Side-chain chemistry of an antibody against phenylglyoxylate dehydrogenase subunit gamma

How does an antibody cover a surface where hydrophobic side chains lie among charged groups and exposed backbone? It has to shield the greasy patches from water while leaving the polar groups either solvated or paired. That is the problem posed by our target, the gamma subunit of a bacterial NADH-dependent phenylglyoxylate dehydrogenase.

Here is the target sequence: MFQVRIHGRGGQGVVSGAEMLSVAAFLEGRHAQAFPSFGSERTGAPVMAFCRIDDRVIRLREPVLQPDALIIQDSTLLHQVDLFAGLVPGGFILLNSKRPPSALGLASLAEREHPFRLFTLPATEIAMKHVGRPVPNAALLGGFAALTGVIQLGSVVAAIREKFPPAIAEKNMAAAMEAFEMATRTPEPALA

And here is the starting antibody Fv: VH: QITLKESGPTLVKPTQTLTLTCTFSGFSLSLYEIIASWIRQPPGKALEWLASIQYPDLKYNNPSLKSRLTVTKDTSKNQVVLTMTNMDPVDTATYYCARGSGGIYRKYFFDVWGQGTLVTVSS VL: DIQMTQSPSSLSTSVGDRVTITCRASQGVYKLVAWYQQKPGKAPKLLIYAASRLQSGVASRFSGSGSGTDFTFTISSLQPEDVATYFCQQSFNRPLTFGQGTKLEIK

A model of the two together, with the target as the first chain:
């Protein structure tokens, strides 16, 4: 089982990001579930969503307490929420930021016995370029595919196509593909 | 030096189960960037991807063979195992294990291959 | 499944000639195509990944281009050691699929 916890703020497409991730996994013939956290419904407030992916039917219904990966849609949450709670040793962190990890004060993550695999992507900037809106969820899924390999880029593209009307889907697909390419050009992180 | 080596039987009778082992040297299968794949090539024909296994234990099987394939890994032995049930003469092929193209960003391209093992299925 | 169709299926040419092999995907695969060389009795060798990126340790006479559905593999000046079968492969979606191959020979 591969477990993902997605953090963001209301209006950033956190829940729809989890849904698209689960659809991408389903299109690859896997079992997946996506669901929101309770009590995170105010615009601008911290929001969580969860996605589980497995080879077998998923019977768990609890929040993801020990994620294999984190997707962080808003870097301002670094100072407001314990984002890394329960992240497995050596787990993945995909952070929406145009700033490098050193500029974010995250160097201590490399001092762990099993360092977290931290990657940053300017997903908001990519979304503004292609979609014209600061909603980074599609771009972050493209980056997630490159980073983890859990889902293929083609499945991300197909999930986006199912989520949005055709004209909007094309823009979000372009954002996901650029994020994927940018992630593949980034040197392996020192944390991994 | 990263190397992969396939081992297992070279002759199998129809309906039998094939078990092939791939042993990795020069790196550890416990690392998150490792995706191991099995690929076969019938004599004179195209390569066919069979299965992959990656962190933490996610498995991917070719849908055309899904019910026949099981892939597992043993990180303590640095091995990946392919099991293929109900062998038929059309399954005669060279079986390769392969690794993705270095680093996690390029693991969908096979940059390290084993030497391959020819498996013949006949009575 | 994404079908990869190579052209030509075989090619015979002279040392020093420019060689071009094409690969067409049945649907868009972005830039997620690799090219492999396979000599008789040997495992495939990765030459080109991500449509146009040269694998480390591969001679610079090998190149690739393309995006979407149409991809091209080129040997700028054929050498005797380049006699092999060449395959394209897409990694846009699972199942990962290979072209049927192009057998390259010297006249």
């Amino acid at each position: 089982m591969f477990q993902v916890r997605i953090h963001g703020r209301g209006g950033q497409g956190v829940v729809s990001g989890a849904e698209m991730l689960s659809v991408a996994a389903f299109l690859e013939g896997r079992h997946a579930q996506a669901f929101p956290s309770f009590g995170s419904e105010r615009t601008g407030a911290p929001v969580m969503a969860f996605c589980r992916i497995d080879d077998r039917v998923i019977r768990l219904r609890e929040p993801v307490l020990q994620p294999d990966a984190l997707i962080i849609q808003d870097s301002t949450l670094l100072h407001q929420v314990d984002l890394f709670a329960g992240l497995v040793p050596g787990g993945f962190i995909l952070l929406n930021s145009k700033r490098p990890p050193s500029a974010l004060g995250l160097a201590s993550l490399a001092e762990r016995e099993h360092p977290f695999r931290l990657f940053t992507l300017p997903a908001t900037e990519i979304a503004m370029k292609h979609v014209g809106r600061p909603v980074p969820n599609a771009a972050l899924l493209g980056g997630f595919a490159a980073l983890t390999g859990v889902i293929q880029l083609g499945s991300v593209v197909a999930a986006i196509r199912e989520k949005f009307p055709p004209a909007i889907a094309e823009k979000n697909m372009a954002a996901a593909m650029e994020a994927f390419e940018m992630a593949t050009r980034t040197p392996e992180p020192a944390l991994a | 030096q990263i190397t992969l080596k396939e081992s297992g039987p070279t002759l199998v009778k129809p309906t039998q189960t094939l078990t092939l082992t791939c042993t990795f040297s020069g790196f550890s299968l416990s690392l998150y960037e490792i995706i191991a794949s099995w690929i076969r090539q019938p004599p004179g024909k195209a390569l066919e991807w069979l299965a992959s296994i990656q962190y933490p234990d996610l498995k991917y099987n070719n849908p055309s063979l899904k019910s026949r394939l099981t892939v597992t890994k043993d990180t303590s032995k640095n091995q990946v195992v392919l099991t293929m049930t109900n062998m038929d003469p059309v399954d005669t092929a060279t079986y390769y294990c392969a690794r993705g193209s270095g680093g996690i960003y390029r693991k969908y391209f096979f940059d390290v291959w084993g030497q391959g093992t020819l498996v013949t299925v006949s009575s | 499944d994404i079908q990869m169709t190579q052209s030509p299926s075989s090619l015979s040419t002279s040392v020093g000639d420019r060689v071009t092999i094409t690969c067409r995907a049945s649907q868009g695969v972005y830039k997620l195509v690799a090219w492999y060389q396979q000599k008789p009795g040997k495992a495939p060798k990765l030459l080109i990944y991500a449509a146009s990126r040269l694998q480390s340790g591969v001679a610079s006479r090998f190149s690739g281009s393309g995006s979407g559905t149409d991809f091209t593999f080129t040997i700028s000046s054929l050498q005797p050691e380049d006699v092999a079968t060449y395959f394209c492969q897409q990694s846009f979606n699972r199942p990962l699929t290979f072209g049927q191959g192009t057998k390259l020979e010297i006249k």

Residues are numbered sequentially along each chain, with no antibody numbering scheme. Every structure and outcome we discuss is a computed prediction, untested by experiment. Each variant is made from the current lead, the best design so far, and compared with it.

We begin with heavy-chain L58E, in CDR-H2, which is predicted to be very harmful. The leucine lies against target Phe2, Arg30 and Val150. Glutamate stays on Phe2 and forms a salt bridge with Arg30, but leaves Val150. Nearby, heavy-chain Tyr55 loses its hydrogen bond to target Asp68, and heavy-chain Lys59 its backbone bond to Arg30. A new ion pair apparently cannot pay for putting a charge in this partly hydrophobic spot.

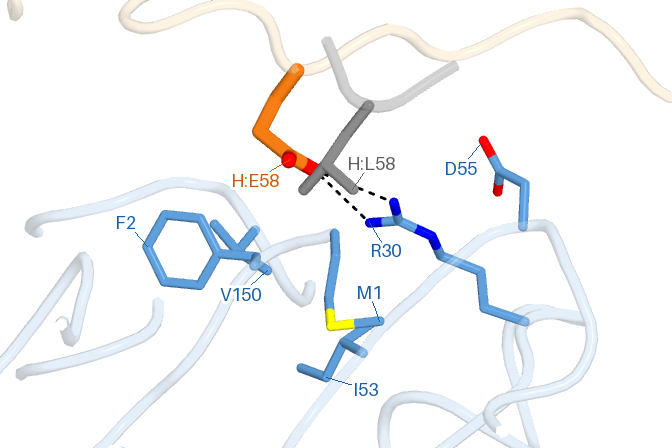
Heavy-chain L58E, with the old side chain in gray, the new one in orange, and target residues including Phe2, Arg30 and Val150 in blue. Throughout, dashed lines are the polar contacts of just the one model drawn; some don't hold up in repeat predictions, and the text doesn't count them.

In the same loop, heavy-chain P56L is predicted to do serious harm. Proline rests on target Met1 and Phe2, whereas leucine meets Asp68, and heavy-chain Tyr55 loses its hydrogen bond to that aspartate. The compact ring probably both fits the target's amino terminus and holds the loop in shape.

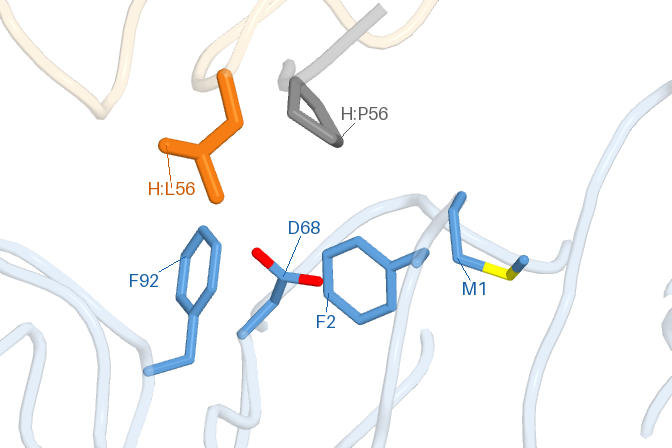
Heavy-chain P56L beside target Met1, Phe2, Asp68 and Phe92.

Next we combine heavy-chain G103S with light-chain S91G and R94H, and the prediction is strongly harmful. In CDR-H3, the new serine finds no lasting partner. In CDR-L3, the arginine's salt bridge to target Glu28 and hydrogen bond to the Gly149 backbone disappear, and the new histidine and glycine both bond to target Gln152. With the substitutions arriving together, we cannot assign the damage to any one.

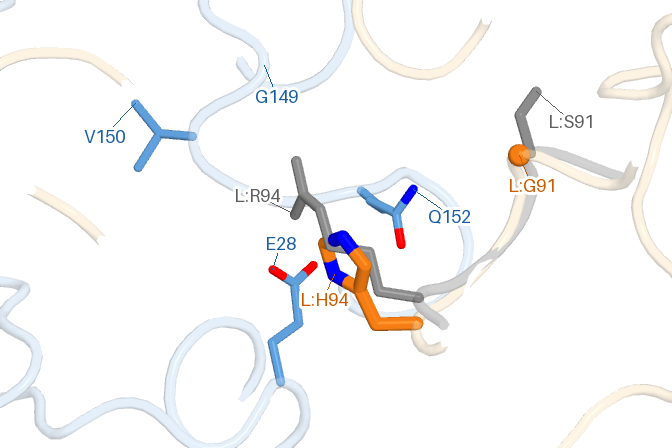
Light-chain R94H and S91G with target Glu28, Gly149, Val150 and Gln152.

Heavy-chain Y60T and I104T, together with light-chain F92V, are also predicted to be very harmful. In the current lead, the tyrosine lies on target Arg30 and bonds to the Val150 backbone, the isoleucine meets Phe119, and the phenylalanine covers Leu153, Gly154 and Val157. All the replacements are smaller, so lost packing is a plausible cause, but this variant's placement is too uncertain for us to read new contacts.

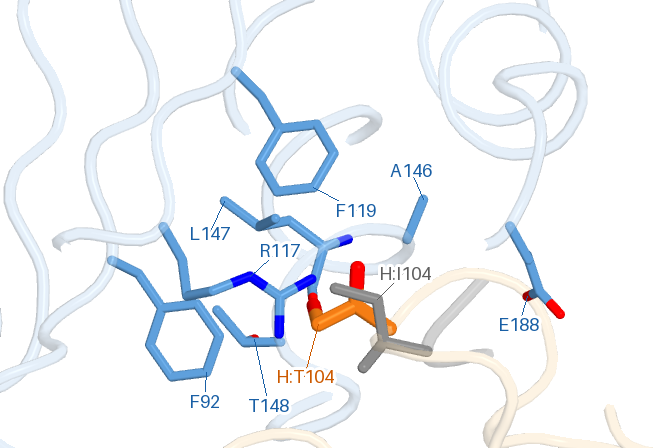
Heavy-chain I104T among target residues including Phe119, Ala146, Leu147 and Glu188.

Heavy-chain K59H is predicted to be harmless, with no real gain. The backbone hydrogen bond to target Arg30 survives, and histidine adds bonds to Asp55. The original contact uses the main chain, which may explain the tolerance. The starting design remains the current lead.

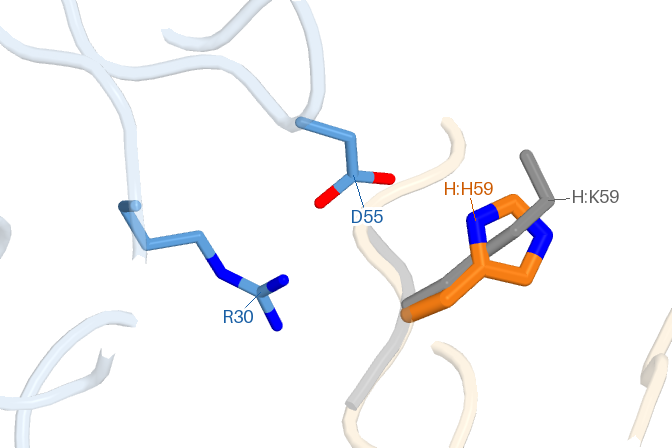
Heavy-chain K59H with target Arg30 and Asp55.

Over in CDR-L1, light-chain L32V is predicted to be helpful. Leucine touches target Leu153 and Phe180, both in helices, while the shorter valine keeps only Phe180. Meanwhile heavy-chain Tyr108 reaches Phe180, heavy-chain Gln54 meets target Val150, and the heavy-chain Lys59 backbone bonds to target Asp55. Perhaps a little less bulk lets the other loops settle. This variant becomes the current lead.

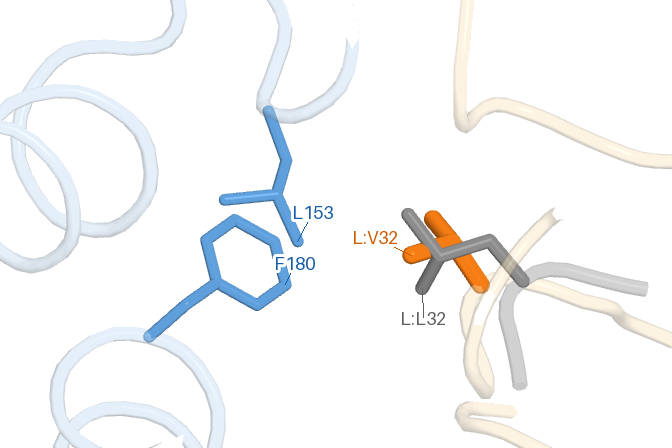
Light-chain L32V with target Leu153 and Phe180.

Reversing a charge with heavy-chain K59E is predicted to be neutral. Glutamate makes the same backbone hydrogen bonds to target Arg30 and Asp55 as lysine does, again suggesting that the main chain does the work here. We keep the lysine.

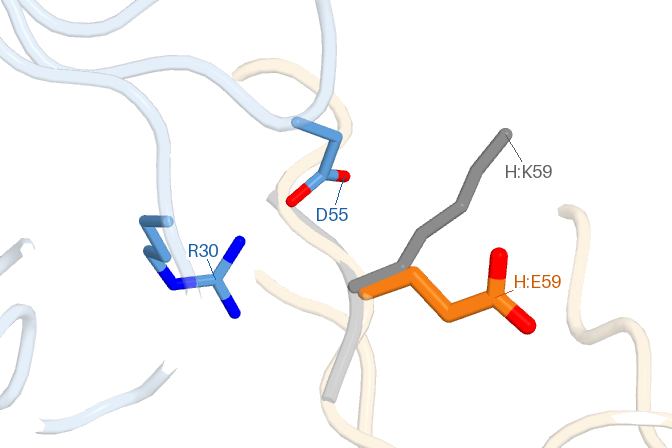
Heavy-chain K59E beside target Arg30 and Asp55.

For light-chain N93Q, in CDR-L3, the prediction is again harmless. In the current lead, asparagine sits against target Gly154, while the longer glutamine only grazes Gln152. The asparagine's packing seems to contribute little, but nothing is gained by replacing it, so it stays.

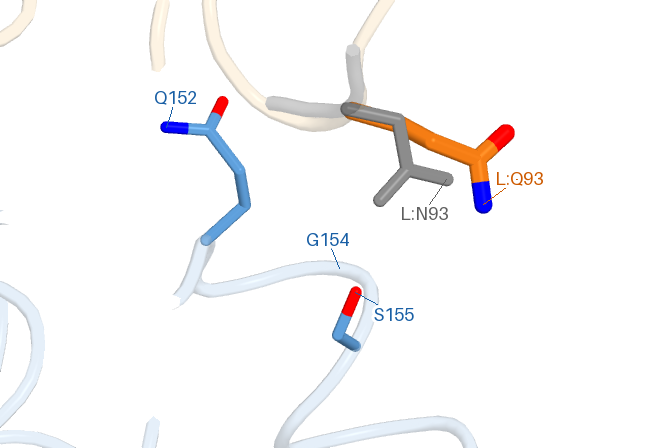
Light-chain N93Q near target Gln152, Gly154 and Ser155.

Heavy-chain G103Y puts an aromatic ring into CDR-H3 and is predicted to make little difference. Glycine hardly reaches target Glu188, whereas tyrosine lies against Arg117 and Pro189. However, heavy-chain Tyr32 loses Arg117 and heavy-chain Leu58 loses target Phe2. The gains and losses may cancel, and the current lead stands.

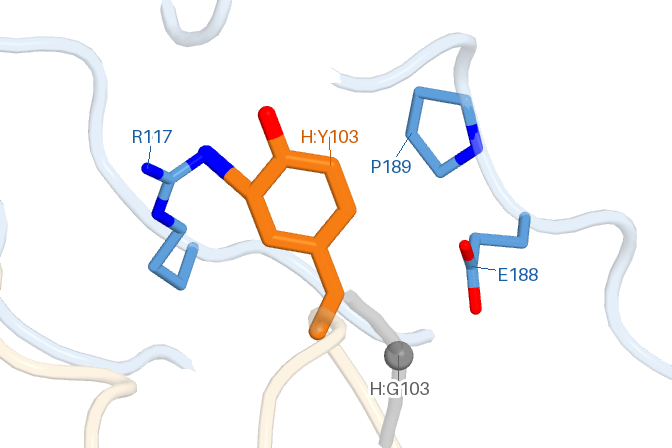
Heavy-chain G103Y with target Arg117, Glu188 and Pro189.

Heavy-chain P56L now returns, on the design carrying light-chain Val32, and is predicted to be very harmful. This time leucine touches target Phe2 as well as Asp68, but still gives up Met1. Heavy-chain Tyr55 again loses its bond to Asp68, and heavy-chain Gln54 loses its bond to the target's Thr148 backbone. The repetition suggests that proline helps position its neighbors.

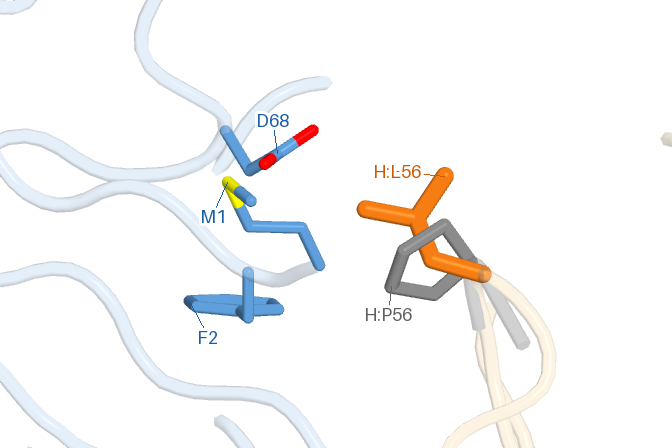
Heavy-chain P56L with target Met1, Phe2 and Asp68.

Heavy-chain I104Q is predicted to be harmless. Isoleucine occupies a hydrophobic patch of target Phe119, Ala146 and Leu147, and the polar glutamine abandons it, merely brushing Glu188. The rest of CDR-H3 may compensate, since heavy-chain Lys107 picks up Leu147 and heavy-chain Tyr108 picks up Ala146. The substitution is not carried forward.

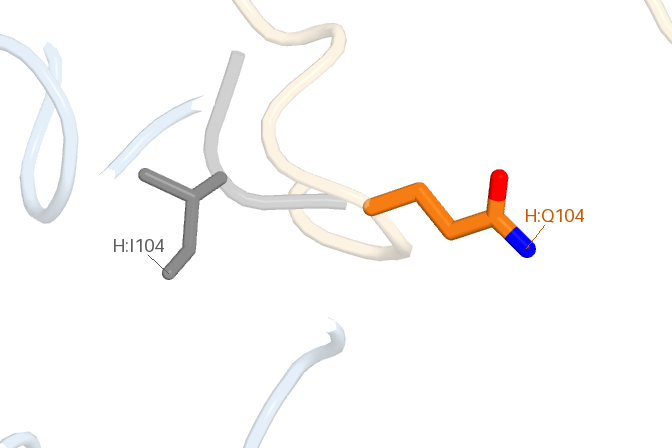
Heavy-chain I104Q, with the previous binder superimposed on the new pose.

With light-chain F92L, the predicted effect is severely harmful. Phenylalanine lies on target Leu153 and Gly154, and its backbone bonds to that of Gly154. The leucine variant cannot be placed reliably, so its contacts are unknown. We can infer that hydrophobicity alone is insufficient, and that a flat ring may suit the surface left open by a helical glycine. That would also fit the earlier combination containing valine here.

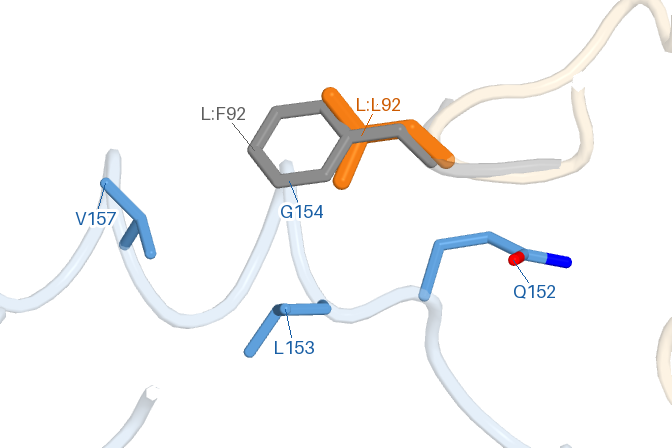
Light-chain F92L with target Gln152, Leu153, Gly154 and Val157.

Back in CDR-H3, heavy-chain S101G is predicted to be helpful. Neither residue holds a persistent contact with the target. Elsewhere, heavy-chain Lys107 gains target Gly149, while other contacts lapse, including that of heavy-chain Ile104 with target Phe119. The contacts do not explain the gain, although glycine might let the loop bend more comfortably. We take this variant as the current lead.

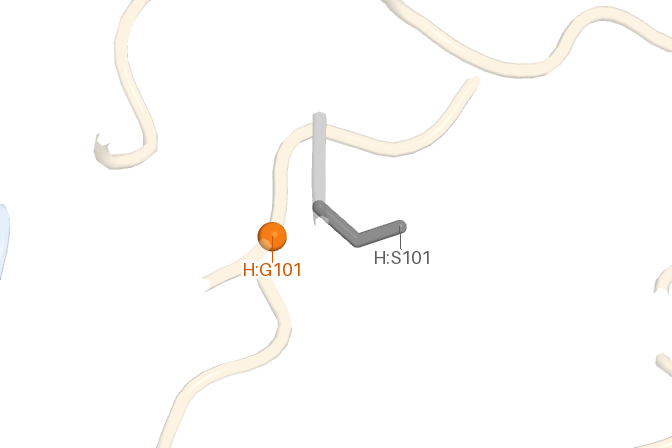
The site of heavy-chain S101G in close-up.

Changing CDR-H2 with heavy-chain P56A, L58F and K59Y is predicted to be highly harmful. Alanine loses the proline's hold on target Met1 and Phe2. Phenylalanine keeps target Val150 but trades Asp54 for Arg30 and Ile53, and tyrosine keeps the backbone bond to Arg30 while losing the one to Asp55. The earlier variants make the missing proline a suspect, but this one does not isolate it.

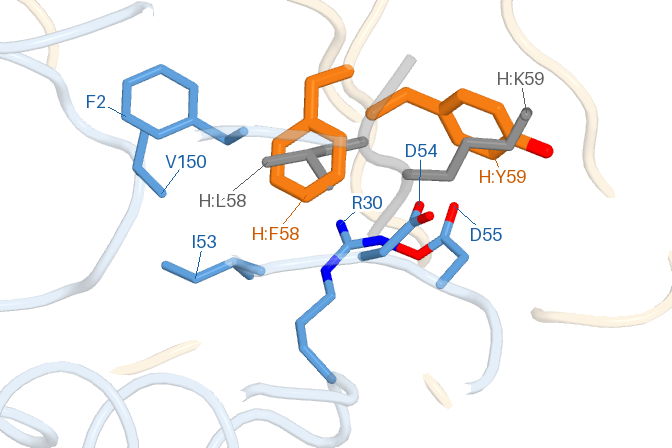
Heavy-chain L58F and K59Y among target residues including Arg30, Ile53, Asp55 and Val150.

Heavy-chain R106M, in CDR-H3, is predicted to be neither helpful nor harmful. Arginine only skims target Thr184, and methionine has no stable partner. A charge that pairs with nothing on the target is presumably easy to spare. The current lead is unchanged.

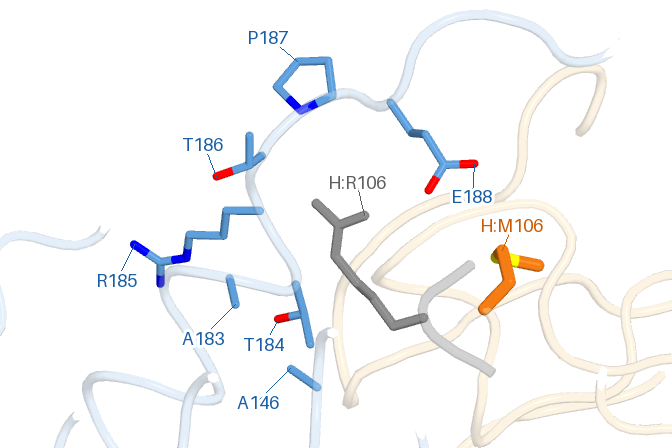
Heavy-chain R106M near target residues including Thr184, Arg185 and Glu188.

Heavy-chain Y32K, Y105G and R106N, taken together, are predicted to be helpful. In CDR-H1, lysine keeps the tyrosine's contacts with target Val88, Gly90 and Phe92 and its hydrogen bond to the Pro89 backbone, though it covers less of that loop. Heavy-chain Tyr105 has no lasting contact in the current lead, but glycine there bonds through its backbone to the target's Ala146 backbone and to Thr184. The asparagine finds no steady partner, and heavy-chain Ile104 regains target Phe119. Removing a bulky ring may let CDR-H3 approach more closely, but the credit belongs to the whole set, which enters the current lead.

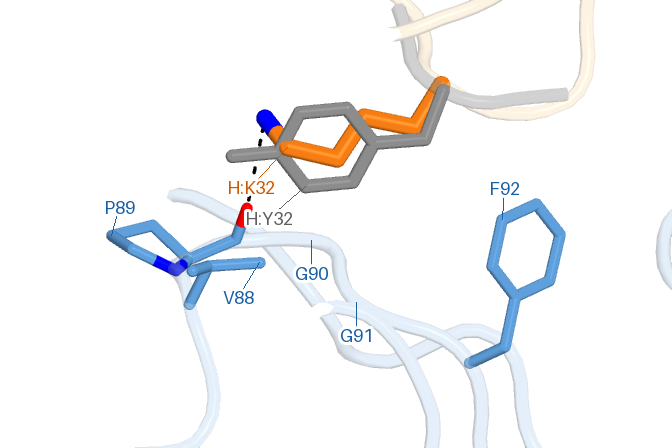
Heavy-chain Y32K beside target Val88 through Phe92.

Light-chain R94L is predicted to be harmless. Leucine keeps the contact with target Gln152 but loses the arginine's salt bridge to Glu28 and bond to the Gly149 backbone. Light-chain Tyr30 and Lys31 also lose their polar links to target Glu181. Such interactions may be worth little when water can replace them. With no gain, we keep the arginine.

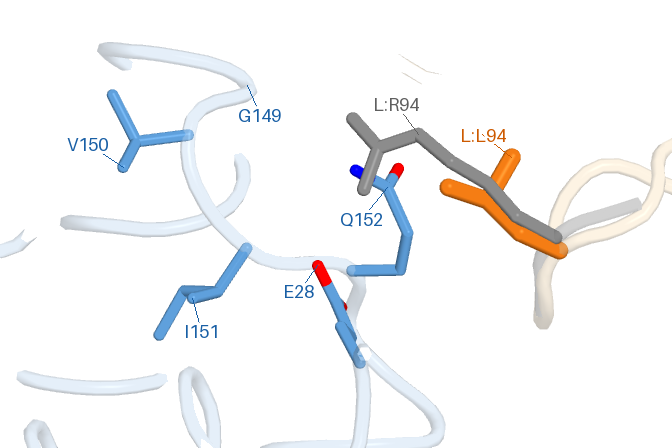
Light-chain R94L with target residues including Glu28, Gly149 and Gln152.

The best design overall therefore carries light-chain L32V and heavy-chain Y32K, S101G, Y105G and R106N. It is predicted to be far better than the start, and its interface is modelled with confidence.

Here is its sequence: VH: QITLKESGPTLVKPTQTLTLTCTFSGFSLSLKEIIASWIRQPPGKALEWLASIQYPDLKYNNPSLKSRLTVTKDTSKNQVVLTMTNMDPVDTATYYCARGGGGIGNKYFFDVWGQGTLVTVSS VL: DIQMTQSPSSLSTSVGDRVTITCRASQGVYKVVAWYQQKPGKAPKLLIYAASRLQSGVASRFSGSGSGTDFTFTISSLQPEDVATYFCQQSFNRPLTFGQGTKLEIK

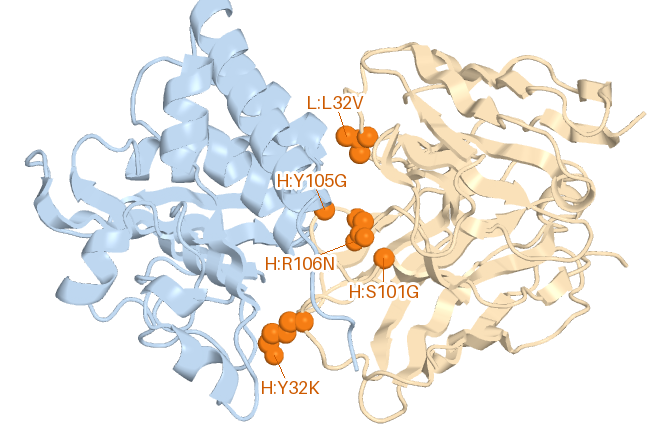
The whole final complex, with the target in pale blue, the binder in pale orange, and side chains that differ from the start as orange spheres.

So what does this target want? The predictions favor an aromatic ring at light-chain position 92, over target Leu153 and Gly154. They favor proline at heavy-chain position 56, against target Met1 and Phe2, and a hydrophobic leucine at heavy-chain position 58, by target Val150, with heavy-chain Tyr55 bonding to target Asp68. Elsewhere they favor smaller residues: valine at light-chain position 32, on target Phe180, and glycine at heavy-chain position 101. Glycine at heavy-chain position 105 is supported only alongside heavy-chain Lys32 and Asn106.

The predictions leave some freedom at heavy-chain positions 59, 103, 104 and 106 and light-chain positions 93 and 94, where single substitutions change little. What they advise against is replacing the CDR-H2 proline, putting an acid at heavy-chain position 58, or exchanging the CDR-L3 phenylalanine for a smaller aliphatic side chain.